Client: The target is the sulfur relay protein TusD/DsrE from Idiomarinaceae.

Target sequence: MSKLCLVLQRSINEASFSERALRFARQAVSEGHQLNCVFFYRQSVDHAQNNLNGDSKALQQQWQSFSQQSQVPLVACHTVAERLNINDFAEGFEDSGLTALVAAMAQADRTLQF

Starting nanobody, numbered sequentially: QVQLQESGGGLVQPGGSLRLSCAASGRIGSRDLASWFRQAPGKEREFVAVAVWAERLTFYADSVQGRFTVSRDDAKNTVYLQMNSLKPEDTAVYYCAINMKLRPGESSVYWGQGTQVTVSA

Predicted starting complex, target first:
């Protein structure tokens, strides 16, 4: 059992990166590891947008479902969201900053990026 | 118990460069977190940069992205902050912090005493 922190950096439109992260997150939880958060940084903050369509909306819903079932927080970077003019996050996404990411990384045994 | 000492601050003109050093009294492991924060007069301490070398992770505040770079020298137990293209708004006391990973689920944070950076025409 390990405590993990996941960090995504690629846009939801680059779906393969997000899908690998989600597959890993599901597997880690099923094996009894603890995820203290999934942090969305850089382009991946677009996972929290309310206006996603098609395949991107479906992928967002998979993340929301995972978070609801596992109780793992989905955290999007406030500073990047401001720069991208994302003011209202989709349900299930939390607004926080890089200081909180540093705290999560300090408490985790490992931090993995996708 | 680890002690951290920052150095390399000073007065510099806009557009200039400085390299800050954070020397540790003990070994900095590759899984330990190395961070830089800064605090301007009358403002809250703000995040600047963080690195974890074992995981090849480096993050920067948006305000310094592309201008600042974190690095380290393992032989000297020293973390660096290279600051290029400095602006007056970079004026602050800069602090390094090391989060030592002691064992699974346990860590300790150590802070330096700070070094002043002043960017002024």
């Amino acid at each position: 059992m390990s405590k993990l922190c996941l960090v995504l950096q690629r846009s939801i439109n680059e779906a393969s990166f997000s899908e690998r992260a989600l597959r890993f997150a599901r597997q880690a939880v099923s094996e009894g590891h603890q995820l203290n958060c999934v942090f969305f940084y850089r382009q991946s903050v677009d996972h929290a947008q309310n206006n996603l369509n098609g395949d991107s909306k479906a992928l967002q819903q998979q993340w929301q479902s995972f978070s609801q079932q596992s109780q793992v927080p989905l955290v999007a970077c406030h500073t990047v969201a401001e720069r991208l003019n994302i003011n209202d996050f989709a349900e299930g996404f939390e607004d926080s900053g890089l200081t909180a990411l540093v705290a999560a990384m300090a408490q985790a045994d490992r931090t993995l990026q996708f | 118990q680890v002690q951290l000492q920052e150095s390399g601050g000073g007065l510099v003109q806009p557009g200039g460069s400085l390299r800050l050093s954070c020397a540790a009294s003990g070994r900095i492991g590759s899984r330990d977190l190395a961070s830089w924060f800064r605090q301007a007069p009358g403002k809250e301490r703000e995040f600047v940069a963080v690195a974890v070398w074992a995981e090849r992770l480096t993050f920067y505040a948006d305000s310094v992205q592309g201008r600042f770079t974190v690095s380290r020298d393992d032989a000297k137990n020293t973390v660096y902050l290279q600051m290029n293209s400095l602006k007056p708004e970079d004026t602050a006391v800069y602090y390094c912090a090391i989060n030592m990973k002691l064992r699974p689920g346990e860590s300790s944070v150590y802070w330096g005493q700070g070094t002043q950076v002043t960017v002024s025409a």

Consultant: All structures and changes in binding here are predictions, not measurements.

Client: What does changing the binder's leucine 33 to aspartate do?

Consultant: It brings a large predicted loss. This CDR1 leucine rests against the target's helical Val102, Met105 and Ala106, and the variant has no reliable pose. A charge probably suits that nonpolar patch poorly.

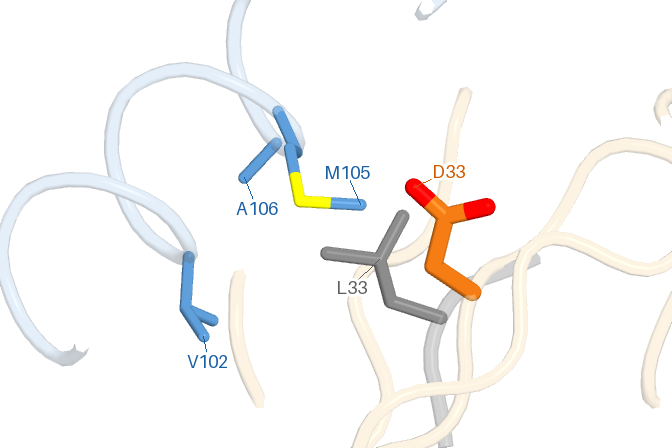
Leucine 33 to aspartate, with the old side chain gray, the new one orange, and target Val102, Met105 and Ala106 blue. In every panel, a dashed line is a polar contact in that particular model; only those that persist from model to model count as bonds in the text.

Client: What about valine 50 to methionine, leucine 57 to histidine and lysine 101 to alanine?

Consultant: That variant is much less likely to bind, by the model. In CDR2, Val50 meets target Val102, and Leu57 meets Thr111 and Gln113. In CDR3, Lys101 hydrogen-bonds to the target backbone at Met105 and Ala108. No convincing complex remains, and the blame cannot be divided.

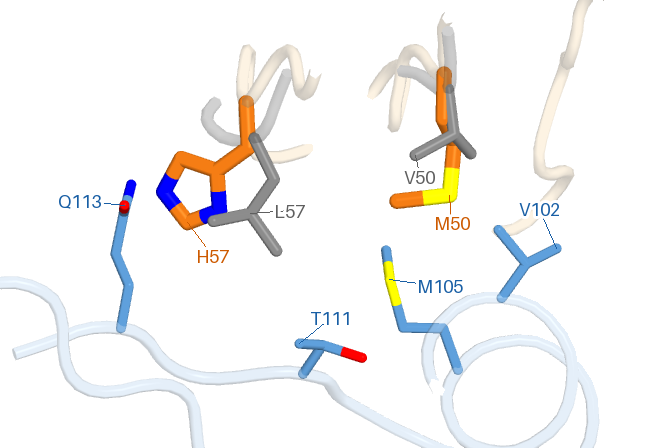
Leucine 57 to histidine and valine 50 to methionine, overlaid on the earlier pose beside target Val102, Met105, Thr111 and Gln113.

Client: And serine 35 to glutamine, leucine 57 to valine and serine 107 to alanine?

Consultant: A predicted loss. Position 35 in CDR1 still only grazes target Val102. The shorter Val57 keeps target Thr111 but loses Gln113, while Ala107 in CDR3 gives up a hydrogen bond to the target's Ala106 backbone. Either may matter, despite new contacts elsewhere.

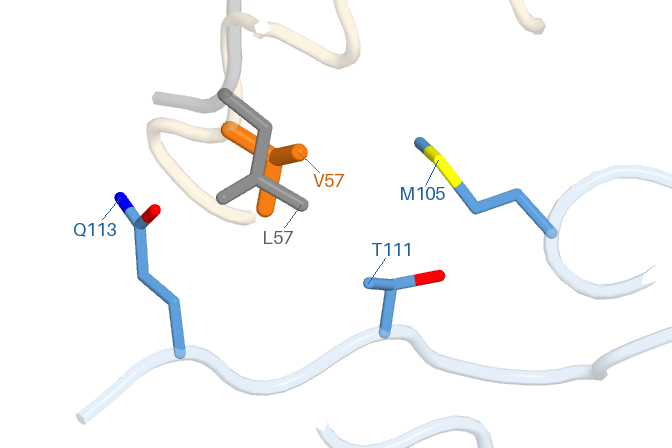
Leucine 57 to valine, with target Met105, Thr111 and Gln113.

Client: How about methionine 100 to lysine with leucine 102 to isoleucine?

Consultant: This is a predicted gain, and becomes the best design so far. Neither CDR3 position holds a target contact before or after, so the effect may be indirect. Elsewhere, binder Val50 gains packing with target Met105, Asp62 a hydrogen bond to target Tyr41, and Gln65 packing with target Arg42.

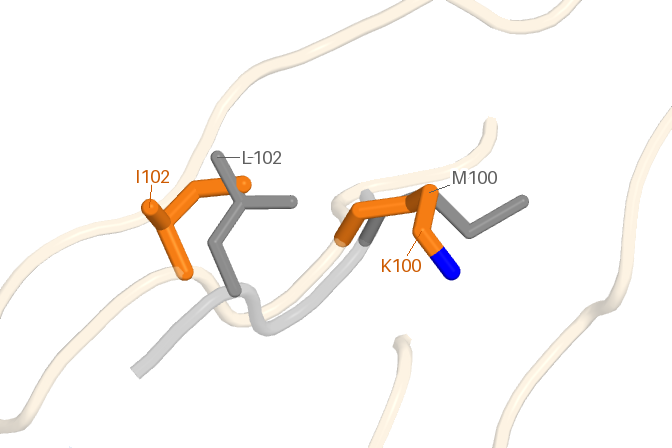
Methionine 100 to lysine and leucine 102 to isoleucine, with no target residue near enough to draw.

Client: From there, valine 50 to isoleucine and lysine 101 to aspartate?

Consultant: The predicted loss is large, with no dependable pose. Val50 lies against target Val102 and Met105, where extra bulk may fit badly. Aspartate also cannot donate lysine's hydrogen bonds to the target backbone. Either replacement could be responsible.

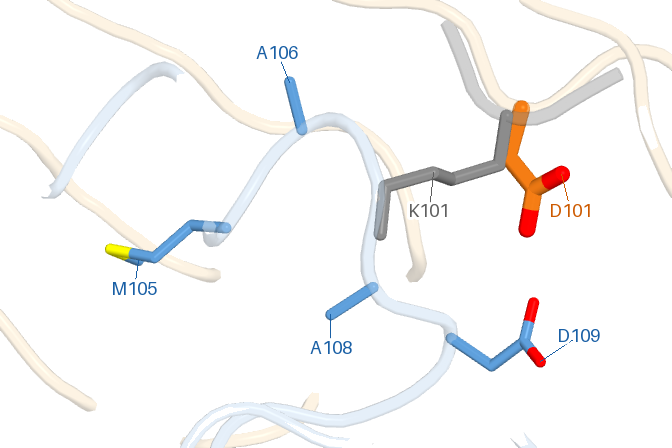
Lysine 101 to aspartate, overlaid on the earlier pose beside target Met105, Ala106, Ala108 and Asp109.

Client: What does serine 35 to glutamate do alone?

Consultant: It makes binding less likely, by the model. Glutamate packs against target Val102, which serine hardly reaches, but bringing a charge to a nonpolar side chain probably costs more than the contact returns.

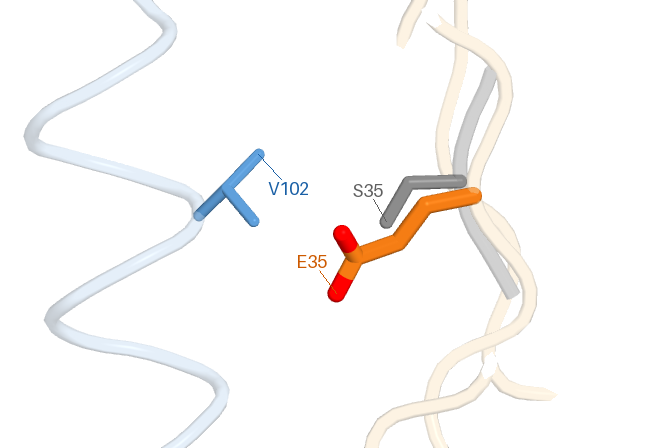
Serine 35 to glutamate, with target Val102.

Client: And leucine 33 to aspartate with proline 104 to serine?

Consultant: A large predicted loss, leaving no trustworthy pose. Leu33 covers target Met105 and Ala106, while Pro104 in CDR3 only brushes Asp109. Aspartate 33 alone does similar damage in the starting design, so it probably suffices here.

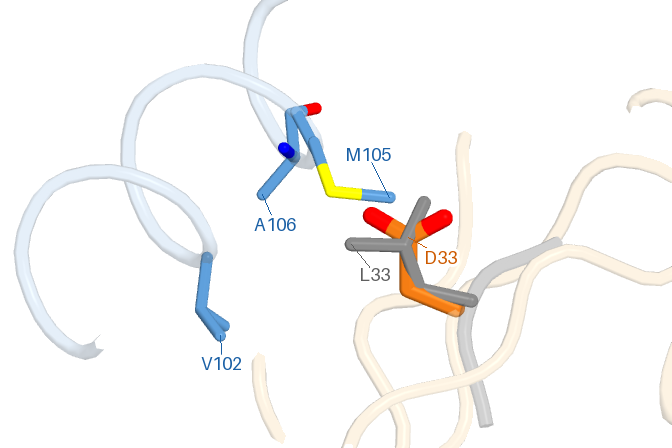
Leucine 33 to aspartate, with target Val102, Met105 and Ala106.

Client: What about glutamate 55 to leucine and glycine 105 to arginine?

Consultant: By the model, binding becomes far less likely. Glu55 in CDR2 lightly touches target Asp109, Arg110 and Thr111, and the backbone of Gly105 in CDR3 hydrogen-bonds to Asp109. The variant cannot be placed reliably. Arginine may distort the loop, or leucine may suit its polar surroundings poorly.

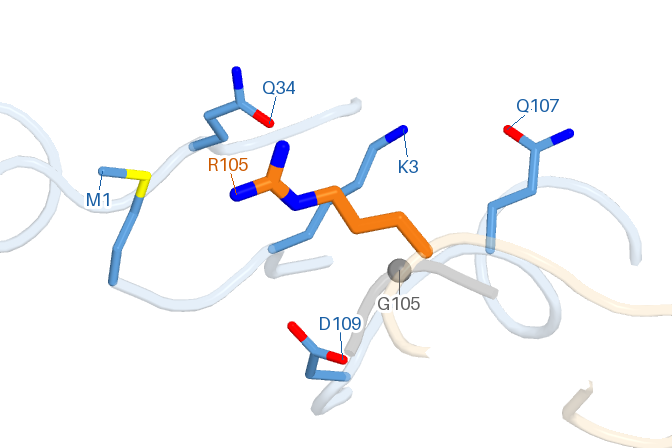
Glycine 105 to arginine, with target residues including Lys3, Gln107 and Asp109.

Client: Phenylalanine 59 to glycine with asparagine 99 to arginine?

Consultant: The pair gives a large predicted loss and no settled pose. Phe59 in CDR2 sits against target Val7, Gln9, Leu101 and Met105, and Asn99 in CDR3 against Ala106. Glycine removes the ring's packing, while arginine may crowd the helix.

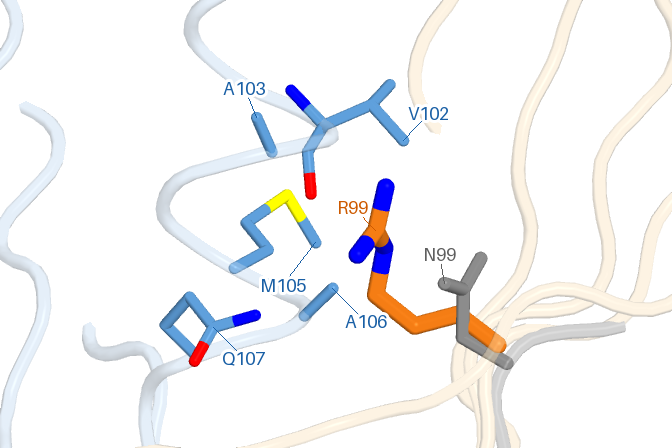
Asparagine 99 to arginine, overlaid on the earlier pose near target Val102, Met105 and Ala106.

Client: How do arginine 31 to leucine and serine 107 to tyrosine fare?

Consultant: They produce a predicted loss. Leu31 removes a CDR1 positive charge near target Arg110. Tyr107 trades serine's bond to target Ala106 for packing on Met105 and Thr111 and a backbone-to-backbone hydrogen bond with Thr111. The binder sits differently, however, so these contacts do not simply add to the old interface.

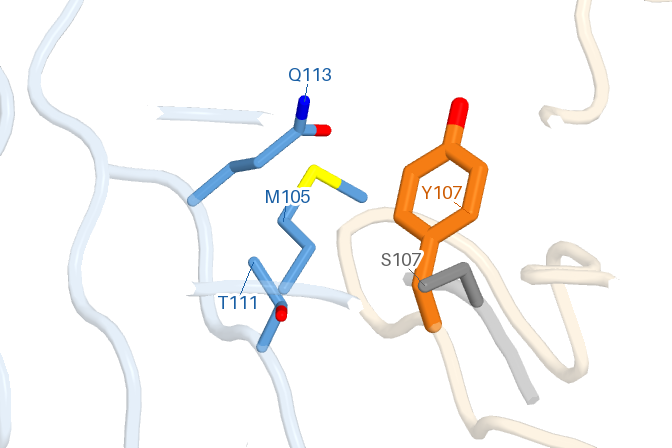
Serine 107 to tyrosine, with the old binder overlaid on the new pose beside target Met105, Thr111 and Gln113.

Client: And glycine 29 to aspartate, serine 30 to glycine and valine 52 to isoleucine?

Consultant: This variant is less likely to bind, by the model. The two CDR1 positions make no lasting target contact either way. Ile52 in CDR2 packs against target Met105, which valine only skims, but binder Asp62 loses its bond to Tyr41 and binder Gln65 its packing on Arg42. Those losses may outweigh the added contacts.

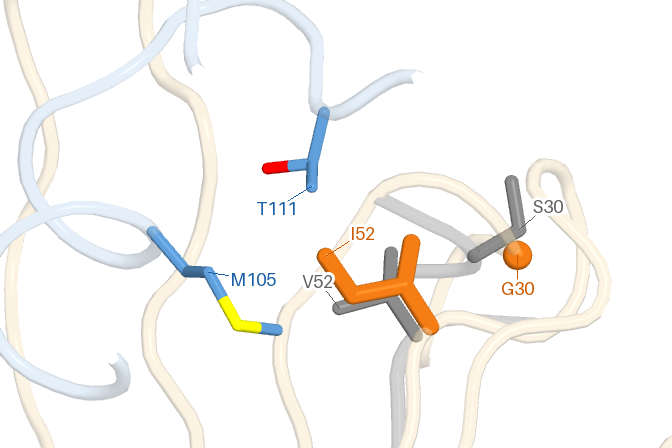
Valine 52 to isoleucine and serine 30 to glycine, with target Met105 and Thr111.

Client: What about leucine 33 to phenylalanine?

Consultant: It comes out as a predicted loss. The ring reaches target Val102 as well as Met105 and Ala106, but binder Asn99 and Lys101 stop packing against Ala106. Its bulk may displace those neighbours.

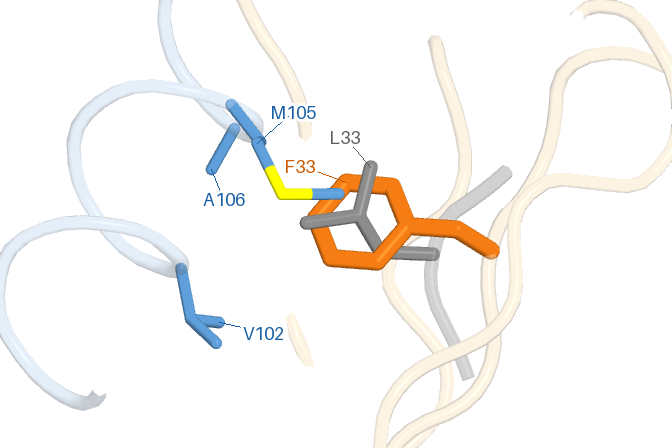
Leucine 33 to phenylalanine, with target Val102, Met105 and Ala106.

Client: Arginine 56 to glycine, asparagine 99 to isoleucine and valine 109 to proline?

Consultant: A predicted gain, so all three join the best design so far. Gly56 in CDR2 drops a faint contact with target Gln113, Ile99 only grazes Val102 and Ala106 where asparagine packs on Ala106, and position 109 in CDR3 still has no stable contact. Elsewhere, contacts come and go without clearly explaining the gain. Altered loop shape is one possibility.

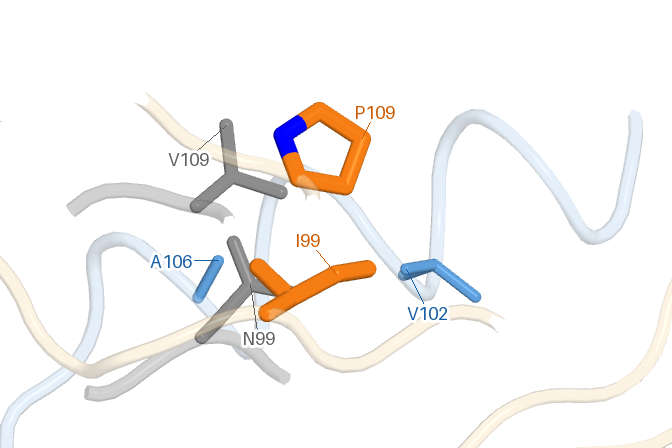
Asparagine 99 to isoleucine and valine 109 to proline, with target Val102 and Ala106.

Client: On that design, glutamate 55 to leucine, phenylalanine 59 to tyrosine and isoleucine 102 to valine?

Consultant: The model makes binding much less likely and finds no credible pose. Leucine cannot keep Glu55's hydrogen bond to the target's Thr111 backbone, and tyrosine adds a hydroxyl where Phe59 meets a largely nonpolar surface. Both are suspects, more so than binder Ile102, which has no steady target contact.

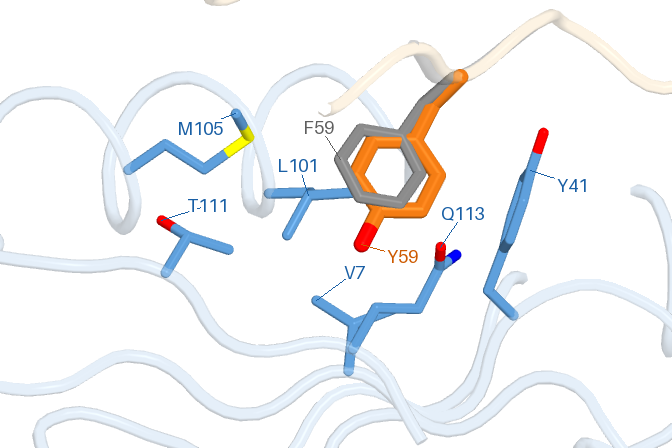
Phenylalanine 59 to tyrosine, overlaid on the earlier pose near target Val7, Tyr41, Leu101 and Met105.

Client: What about valine 52 to isoleucine, glutamate 55 to aspartate and proline 109 to valine?

Consultant: The result is a large predicted loss. Ile52 packs against target Met105, Asp55 keeps the Thr111 bond and adds a salt bridge to Arg110, and Val109 stays out of contact. Yet position 55 stops packing on target Thr111, and Phe59 loses target Tyr41 and Gln113, suggesting a poorer fit for CDR2.

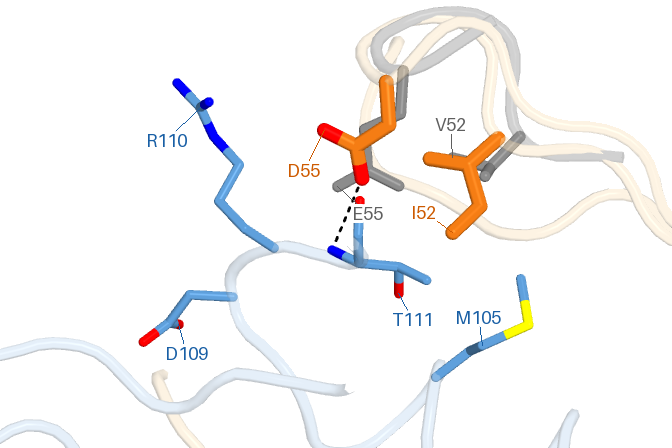
Glutamate 55 to aspartate and valine 52 to isoleucine, with target Met105, Asp109, Arg110 and Thr111.

Client: And arginine 31 to leucine with phenylalanine 59 to leucine?

Consultant: That variant is far less likely to bind, by the model. Position 31 loses only light contacts with target Asp109 and Arg110. Leu59 merely brushes the patch that phenylalanine packs against, and Glu55 loses its bond to target Thr111. The missing ring is a plausible cause, though it is not isolated.

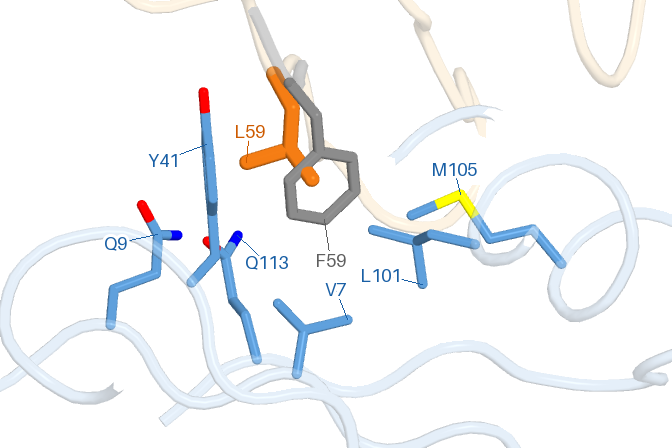
Phenylalanine 59 to leucine, with target residues including Val7, Tyr41, Leu101 and Met105.

Client: Leucine 57 to alanine and lysine 101 to aspartate?

Consultant: A large predicted loss follows, without a reliable pose. Alanine probably falls short of target Thr111 and Gln113, while aspartate would face the backbone oxygens of target Met105 and Ala108 with a negative charge in place of lysine's donor.

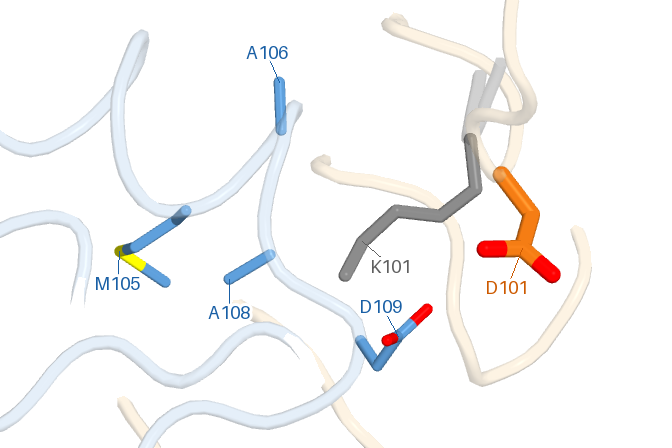
Lysine 101 to aspartate, overlaid on the earlier pose beside target Met105, Ala106, Ala108 and Asp109.

Client: What does valine 52 to isoleucine do by itself?

Consultant: It gives a predicted loss. Contact with target Met105 becomes fuller, but binder Phe59 loses its packing on Gln113, perhaps nudged by the added bulk. This replacement may therefore contribute to both earlier losses that include it.

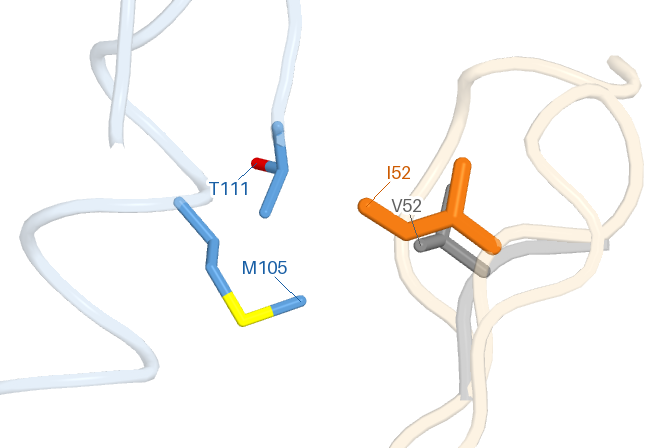
Valine 52 to isoleucine, with target Met105 and Thr111.

Client: And threonine 58 to alanine?

Consultant: Binding is more likely, by the model, and the replacement is kept. This CDR2 position gives up a marginal contact with target Tyr41, while its neighbour Phe59 gains packing on target Thr111. A smaller side chain may let the ring settle better.

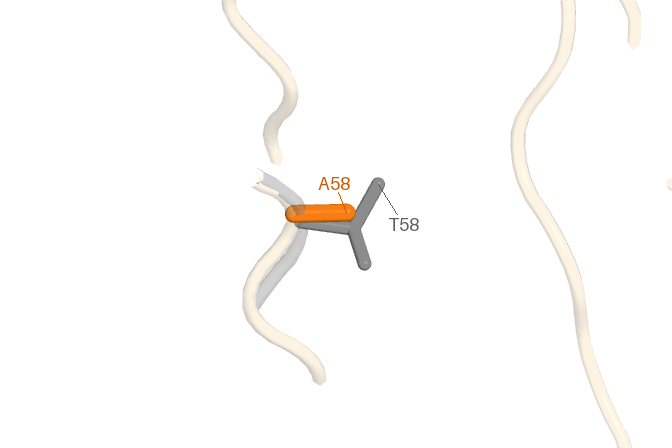
Threonine 58 to alanine, with no target residue near enough to draw.

Client: Which design is best overall?

Consultant: That variant, which carries Gly56, Ala58, Ile99, Lys100, Ile102 and Pro109. It shows a large predicted gain over the start, with a confidently modelled interface.

Final sequence: QVQLQESGGGLVQPGGSLRLSCAASGRIGSRDLASWFRQAPGKEREFVAVAVWAEGLAFYADSVQGRFTVSRDDAKNTVYLQMNSLKPEDTAVYYCAIIKKIRPGESSPYWGQGTQVTVSA

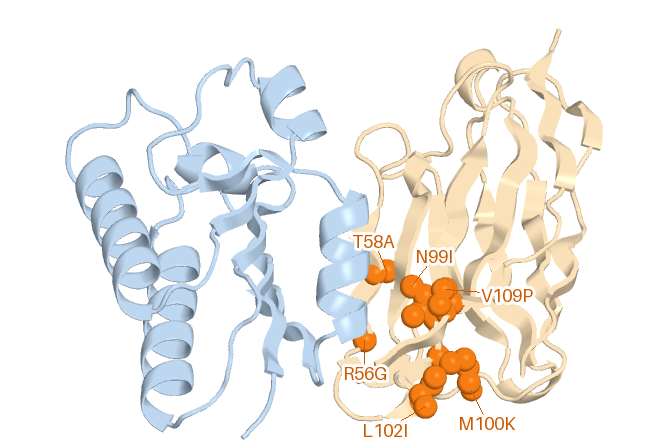
The final complex, with the target pale blue, the binder pale orange and side chains that differ from the start as orange spheres.

Client: So what does this target want from a binder?

Consultant: The predictions favor closely fitted nonpolar side chains along the target helix from Leu98 to Ala106, supplied by binder Leu33, Val50, Val52 and framework Phe47. They favor phenylalanine at 59, spanning that helix and the target's strands, and leucine at 57 against Thr111 and Gln113. Around this core, binder Lys101 and Glu55 hydrogen-bond to the target backbone, framework Tyr60 and Gln65 bond to target Tyr41, and Asp62 pairs with target Arg83. Those framework residues are never varied, and the preferences at 50, 55, 57, 59 and 101 rest on combined replacements.

The predictions disfavor acidic side chains at 33, 35 and probably 101, and extra bulk at 33 or 52, even when it adds contact. The predicted gains come from keeping the core side chains and changing positions at or beyond the edge of the interface.